Side-chain swaps in a minibinder against an AlpA family phage regulatory protein

The starting design was a helical minibinder of 73 residues, which sat with its first two helices against an AlpA family phage regulatory protein from Comamonadaceae. All structures and binding changes described here were computed, and none was measured in the lab.

Target sequence: MDAPNRSQATPQRALFTYAEVAHICGFSRSQLFALVRRKKFPAPAVRLGTRFTRWSSVDVDAWLADPQGWIDRNAPTTQGAA

Starting binder sequence: SLSARQRRDMIAQVAFQAWMNAEQVRGMGPKEARAFIRELAREIAREYFGEGATEDQVDYVFRLAKEAFRREQ

Here is the predicted structure of the unmutated complex.
């Protein structure tokens, strides 16, 4: 019995709630909202049913590894206008 | 009852959820939109007031959520 093991593509916890992301990253919830809105933090990857959005742990971990680098790659270029 | 910080956090989460879901809700009929917003409000109320959140507490958050979605119109 050799059912495929999806460990390489399936992290331990794939989806985080708003509260979990805020806690993991050390944000207030207001800060998380502001960062997502300004494209300085990953947007939620999936909307669950009728109620809530969720973040991919992959996206959160990528941001945590290098927040300024992530922002530089993903946020709109505002200094160009100044 | 909630502390000032908890209330601010709850209001921020309501605003965030309204911002994130505005386009989806605009595509719903009135009954569907109301049900969506009430379910969202109930879940947020449970997060801040506990799983035993009263219907009055849910109604309070529901009023905040309706206003937040209206602002996203």
């Amino acid at each position: 019995m050799d059912a495929p093991n999806r460990s390489q593509a399936t992290p331990q916890r794939a989806l985080f709630t708003y509260a979990e992301v805020a806690h993991i990253c050390g944000f207030s919830r207001s800060q998380l909202f502001a960062l997502v809105r300004r494209k300085k933090f990953p947007a939620p990857a999936v909307r669950l049913g009728t109620r809530f959005t969720r973040w991919s742990s992959v996206d959160v971990d990528a941001w945590l590894a290098d927040p300024q680098g992530w922002i530089d790659r993903n946020a709109p270029t505002t200094q160009g206008a100044a | 009852s909630l502390s000032a910080r908890q209330r601010r956090d709850m209001i921020a989460q309501v605003a965030f959820q309204a911002w994130m879901n505005a386009e989806q809700v605009r595509g719903m009929g009135p009954k569907e939109a109301r049900a969506f917003i009430r379910e969202l409000a109930r879940e947020i109320a449970r997060e801040y007031f506990g799983e035993g959140a009263t219907e009055d507490q849910v109604d309070y958050v529901f009023r905040l959520a309706k206003e937040a979605f209206r602002r996203e119109q």

On binder helix 1, Phe16 nestled among target Tyr18, Phe33, Val36, Pro44 and Trp55, while Trp19 lay against target Phe33, Val36 and Arg37. Binder Asn21, Gln24 and the backbone of Met20 hydrogen-bonded to target Arg47, a strand residue. On helix 2, binder Phe36, Glu39 and Leu40 covered the target loop at Thr50 and Arg51, and binder Glu47 and Tyr48 made polar contacts with target Arg29. This design was the first running best, and each set of swaps was made on the running best of the moment and compared with it.

1. F16M+E43A was predicted to be unfavorable for binding. Binder Phe16 had filled a hydrophobic patch, whereas Glu43 had only grazed target Arg51. The variant could not be placed reliably on the target. A flexible methionine may replace a flat ring poorly among aromatic neighbours, though neither swap was tested alone. The starting design was kept.

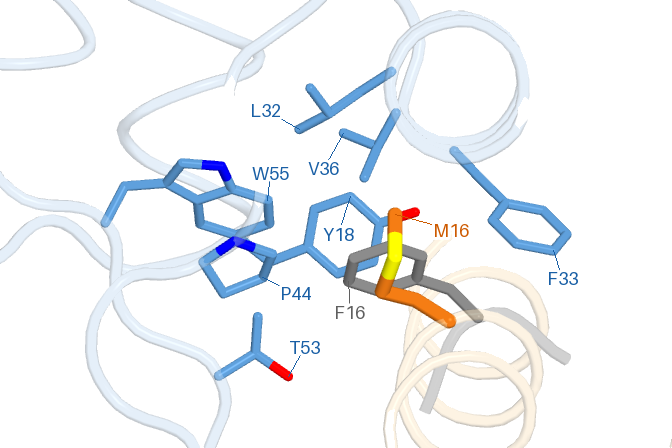
F16M, with the old side chain in gray, the new one in orange, and target residues including Tyr18, Phe33 and Trp55 in blue. Dashes in these pictures mark polar contacts in a single prediction; a bond that most other predictions lack is treated as absent in the text.

2. For the F16Y+N21D+I44W design, predicted binding deteriorated. No dependable bound arrangement emerged. Tyrosine added a hydroxyl to a ring that had largely nonpolar surroundings, aspartate altered a hydrogen-bond partner of target Arg47, and tryptophan added bulk at binder Ile44, which had no lasting target contact. Any of these could have been responsible, and all were dropped.

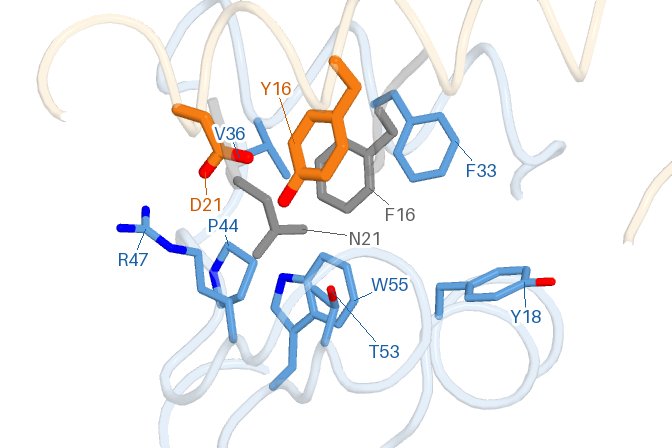
F16Y and N21D, with target Tyr18, Phe33, Arg47 and Trp55.

3. In the model, Q24W+F36V rendered the binder less sticky toward the target. Binder Gln24 had hydrogen-bonded to target Arg47, and binder Phe36 had rested on target Thr50. The new placement was uncertain, so losing that bond or shrinking the cover over the loop were only plausible causes. The running best stood.

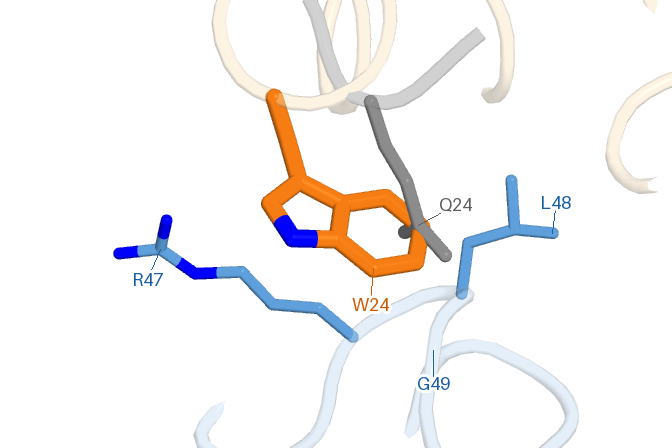
Q24W beside target Arg47, Leu48 and Gly49.

4. Computed affinity following F16M+I44T turned out lower. The complex was again poorly defined. Binder Ile44 had made no regular contact with the target, although a polar threonine there could have affected the binder's own packing. Since F16M had now lost with different partners, removal of the ring was the simplest shared explanation. Neither swap was retained.

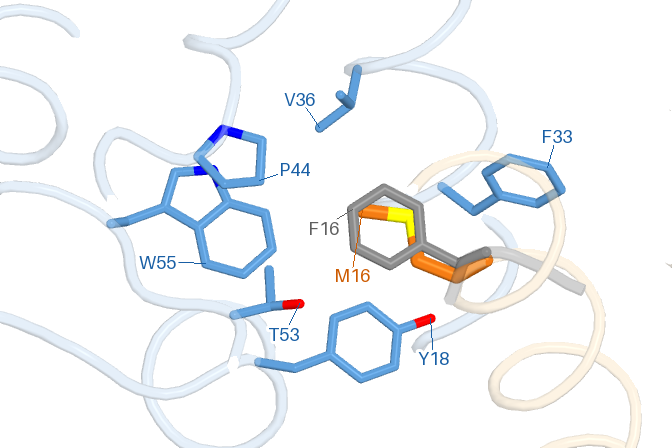
F16M among target Tyr18, Phe33, Val36, Pro44 and Trp55.

5. A12V+Q17D+W19F was computed to be favorable for binding. Binder Ala12 had touched target Ser30, and the larger valine reached target Tyr18 and Arg29. Binder Gln17 had merely brushed target Arg51 and Thr53, whereas aspartate formed a salt bridge with that arginine. Binder Phe19 kept the contacts with target Phe33 and Arg37 but gave up Val36. The charge pair was an appealing explanation, though its share could not be separated. This design became the running best.

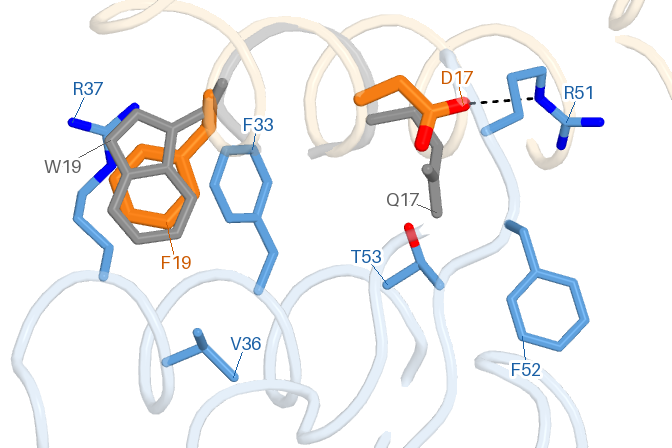
W19F and Q17D, with target Phe33, Val36, Arg37 and Arg51.

6. For the Q13Y+E43K design, modelled binding deteriorated sharply. Binder Gln13 had lightly touched target Tyr18 and Arg51, and binder Glu43 had leaned on the same arginine. The variant found no trustworthy position. Lysine may have been repelled by the arginine, or tyrosine may have crowded the site. Both swaps were discarded.

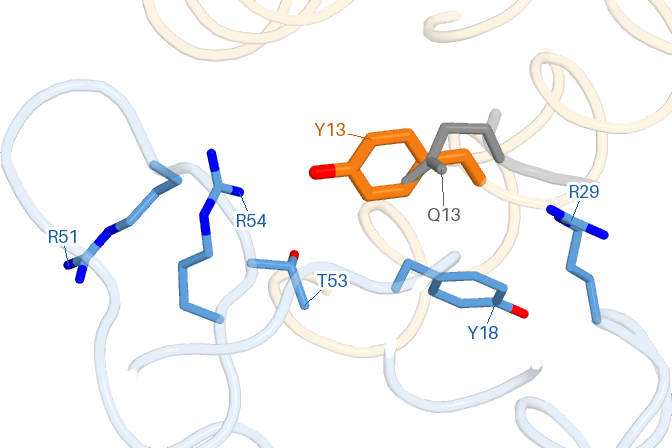
Q13Y near target Tyr18, Arg29 and Arg51.

7. In the prediction, F16L+E43L+E47Q made the binder far less sticky. The swaps removed the ring from the hydrophobic patch and neutralized binder Glu43 and Glu47, which had respectively lain against and salt-bridged to target Arg51. New contacts could not be read with confidence, but shape fit and charge pairing may both have suffered. Design 5 remained the running best.

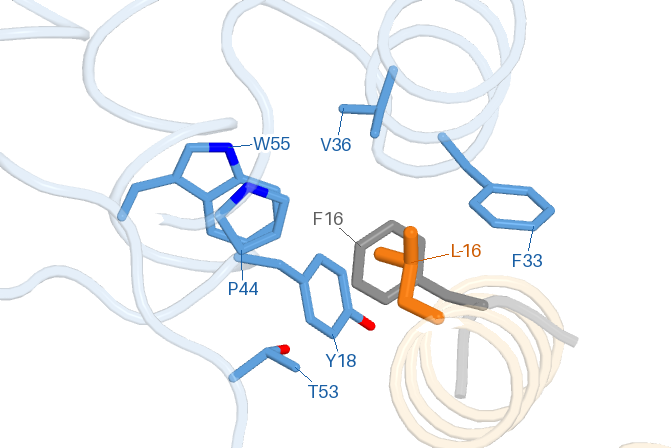
F16L among target Tyr18, Phe33, Val36 and Trp55.

8. Predicted affinity following D9F+Q13W turned out much lower. Binder Asp9 had lain along target Arg29 in a salt bridge, which phenylalanine cannot form, and no clear binding mode remained. As in design 6, a large aromatic at binder position 13 accompanied a large loss, suggesting that bulk suited this spot poorly. The swaps were set aside.

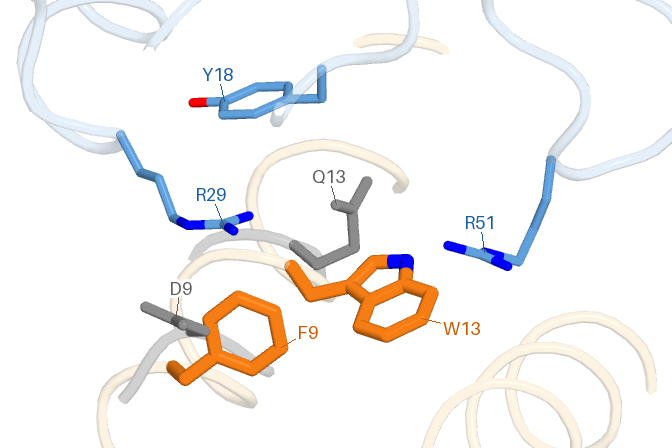
D9F and Q13W laid onto the earlier design's pose, with target Tyr18, Arg29 and Arg51.

9. F19W+M20F+E72L was modelled as unfavorable for binding. Binder Trp19 regained target Val36. Binder Phe20 touched target Pro44 and Thr53 but lacked methionine's packing and backbone hydrogen bond with target Arg47. On helix 3, binder Leu72 lost the glutamate's salt bridge to target Arg37. Hydrogen bonds appeared from binder Asp17 to target Thr53 and from binder Gln24 to target Arg47, apparently without making up the difference. Design 5 was kept.

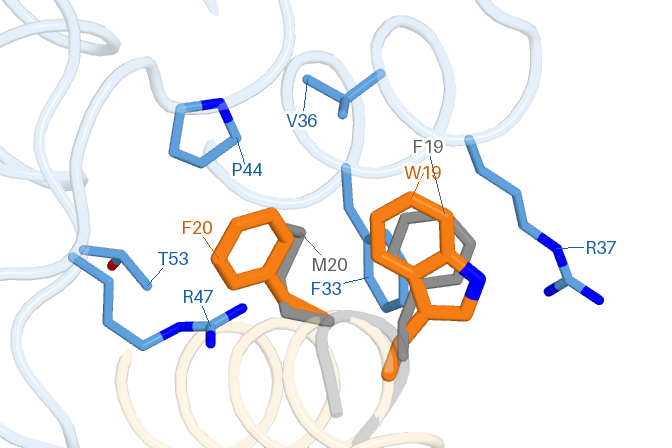
F19W and M20F, with target Phe33, Arg37, Pro44 and Arg47.

10. For the Q13D+L40P design, predicted binding improved. Binder Gln13 had made only glancing contacts, while aspartate formed a salt bridge with target Arg29. A short acid plausibly suited this arginine-rich area better than the aromatics had. Binder Pro40 settled against target Thr50 and Arg51, which leucine had scarcely reached, although proline usually strains a helix. Both swaps were carried forward in the new running best.

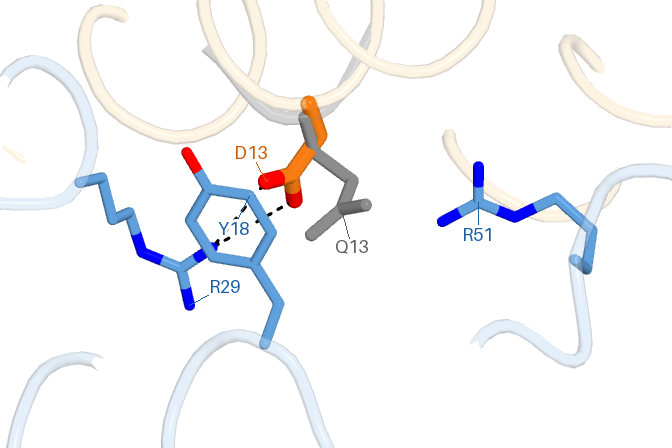
Q13D with target Tyr18, Arg29 and Arg51.

11. In the model, N21D+E47Q left the binder far less sticky. Binder Asn21 had hydrogen-bonded to target Arg47 and touched Thr50, while binder Glu47 had no persistent target contact at this stage. The variant had no reliable placement, and the old contacts did not explain so large a loss. With design 2, it hinted that an acid was unwelcome at binder position 21 despite the nearby arginine. Design 10 stood.

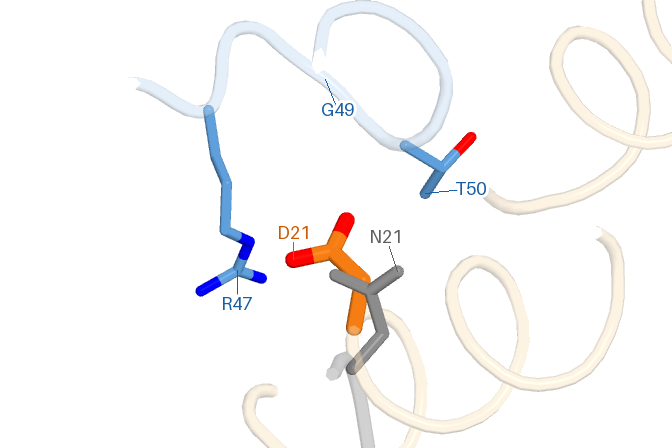
N21D laid onto the earlier design's pose, with target Arg47, Gly49 and Thr50.

12. Computed affinity following N21R+E39R+P40M turned out higher. Binder Arg21 traded the bond to target Arg47 for hydrogen bonds to the backbone of target Leu48, Gly49, Thr50 and Phe52. It also bonded to target Thr53 and lay against Arg51. Arginine can donate to backbone carbonyls that would repel aspartate, which may explain their contrasting results. Binder Arg39 newly reached target Thr50, and binder Met40 kept that contact while releasing target Arg51. Binder Phe36 also gained target Gly49, and binder Glu43 hydrogen-bonded to target Thr50. The swaps entered the running best together, their contributions unresolved.

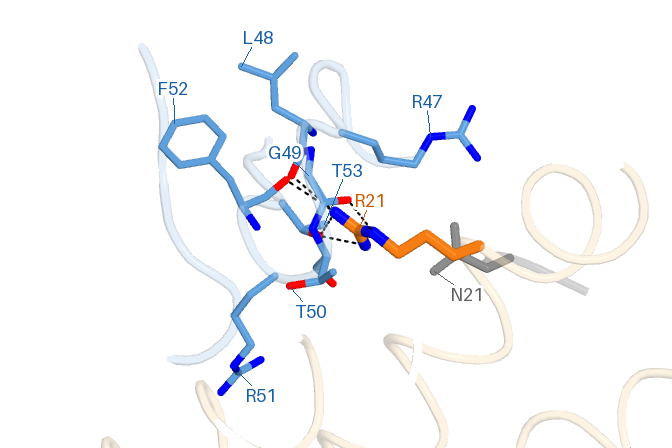
N21R beside the target segment from Arg47 to Thr53.

13. D9E+F16Y+R21N was predicted to be strongly unfavorable. Binder Glu9 still touched target Arg29 but lost the salt bridge. Binder Tyr16 kept target Phe33 and Trp55 and gained Pro44, but lost Tyr18 and Val36. Binder Asn21 bonded only to target Arg47 and the Thr50 backbone. Nearby, binder Met20 shifted its packing from target Arg47 to Phe52, and binder Phe36 left target Gly49. The thinner loop network probably contributed, and design 12 was retained.

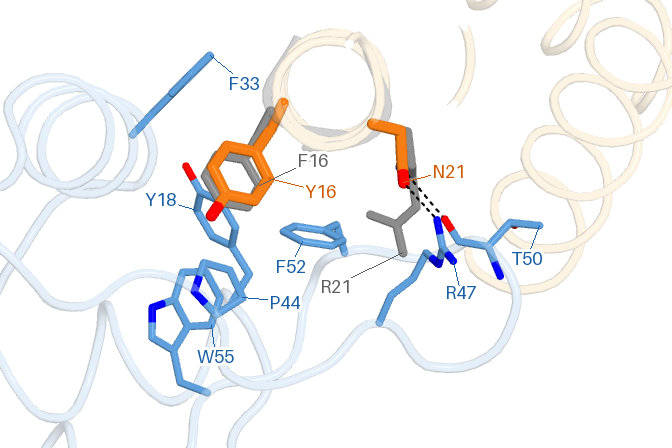
F16Y and R21N, with target Phe33, Arg47, Thr50 and Trp55.

14. For the D9E+F16W+M40Y design, computed binding deteriorated greatly. The replaced binder residues had held target Arg29, the hydrophobic patch and Thr50, respectively, and no convincing complex formed without them. Tryptophan may have been too large for the patch, consistent with a close fit around phenylalanine, but the other swaps could also have hurt. None was kept.

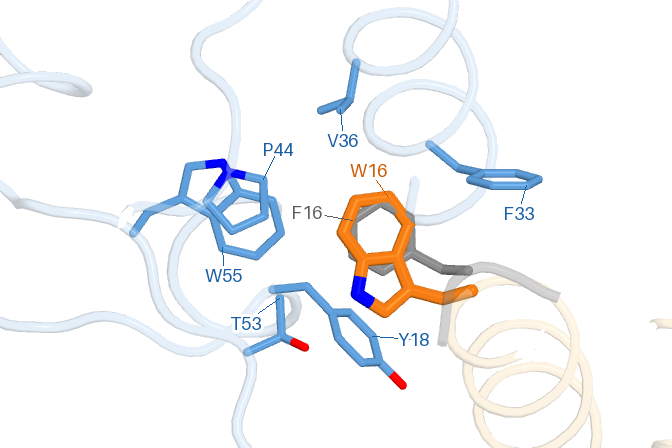
F16W among target Tyr18, Phe33, Val36 and Trp55.

15. As modelled, F36Y+E47Q+Y48Q rendered the binder much less sticky. Binder Tyr36 stayed on target Thr50 and hydrogen-bonded to its backbone, but lost target Gly49. Binder Gln47 reduced a salt bridge with target Arg51 to a hydrogen bond, and binder Gln48 lost a faint contact with target Arg29. Binder Arg21 also came close to the like charge of target Arg47. Poorer electrostatics may have outweighed the new bond. The running best did not change.

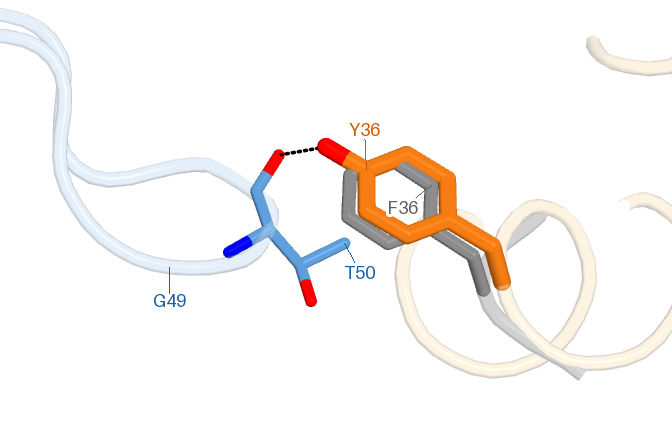
F36Y with target Gly49 and Thr50.

16. Predicted affinity following F36Y+Y48T+E72Y turned out far lower. Binder Tyr36 rested on target Thr50 and this time bonded to the backbone of target Gly49, while binder Thr48 made no stable contact. Binder Tyr72 exchanged the salt bridge with target Arg37 for contact with target Phe33. Like design 15, this one altered binder Phe36 and Tyr48 and removed a charge pair, so the cause remained ambiguous. It was not carried forward.

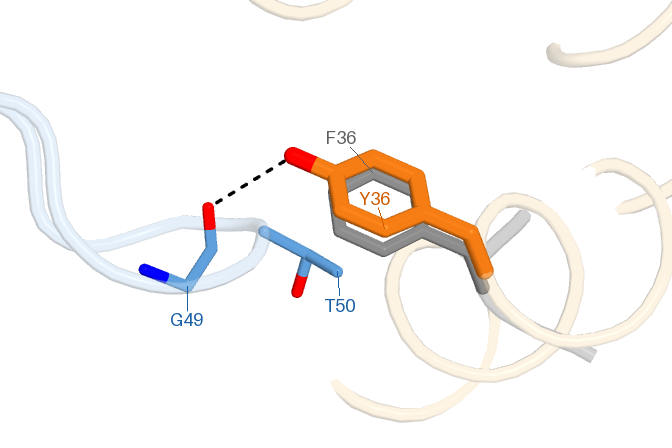
F36Y beside target loop residues Gly49 and Thr50.

The overall best was design 12, which carried A12V+Q13D+Q17D+W19F+N21R+E39R+L40M relative to the start. It was predicted to bind far better than the starting design, and its interface was modelled with confidence.

Final binder sequence: SLSARQRRDMIVDVAFDAFMRAEQVRGMGPKEARAFIRRMAREIAREYFGEGATEDQVDYVFRLAKEAFRREQ

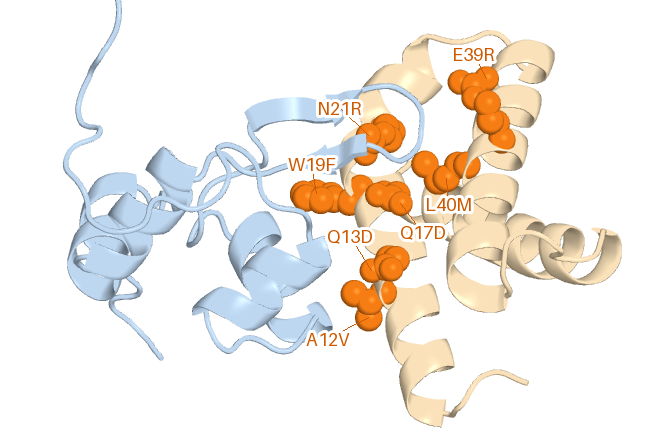
The whole final complex, with the target in pale blue, the binder in pale orange, and side chains that differ from the start as orange spheres.

Against this target, the predictions favored a hydrophobic centre on binder helix 1. Binder Phe16 sat among target Tyr18, Phe33, Val36 and Trp55, binder Val12, Ala15 and Phe19 surrounded target Phe33, and binder Met20 lay on target Pro44 and Arg47. Around this centre they favored acids facing the target's arginines: binder Asp9 and Asp13 for target Arg29, binder Asp13, Asp17 and Glu47 for target Arg51, and binder Glu72 for target Arg37. At the target loop they favored a long hydrogen-bond donor, binder Arg21, with binder Phe36, Arg39, Met40 and Glu43 gathered around target Thr50.

The predictions disfavored designs that replaced binder Phe16, even with another aromatic, or put a large ring at position 13, aspartate at 21, or valine or tyrosine at 36. Designs that replaced binder Asp9, Glu43, Glu47 or Glu72 also lost ground. Because every design combined swaps, these preferences remained inferences, best supported where they recurred with different partners, as at binder Phe16.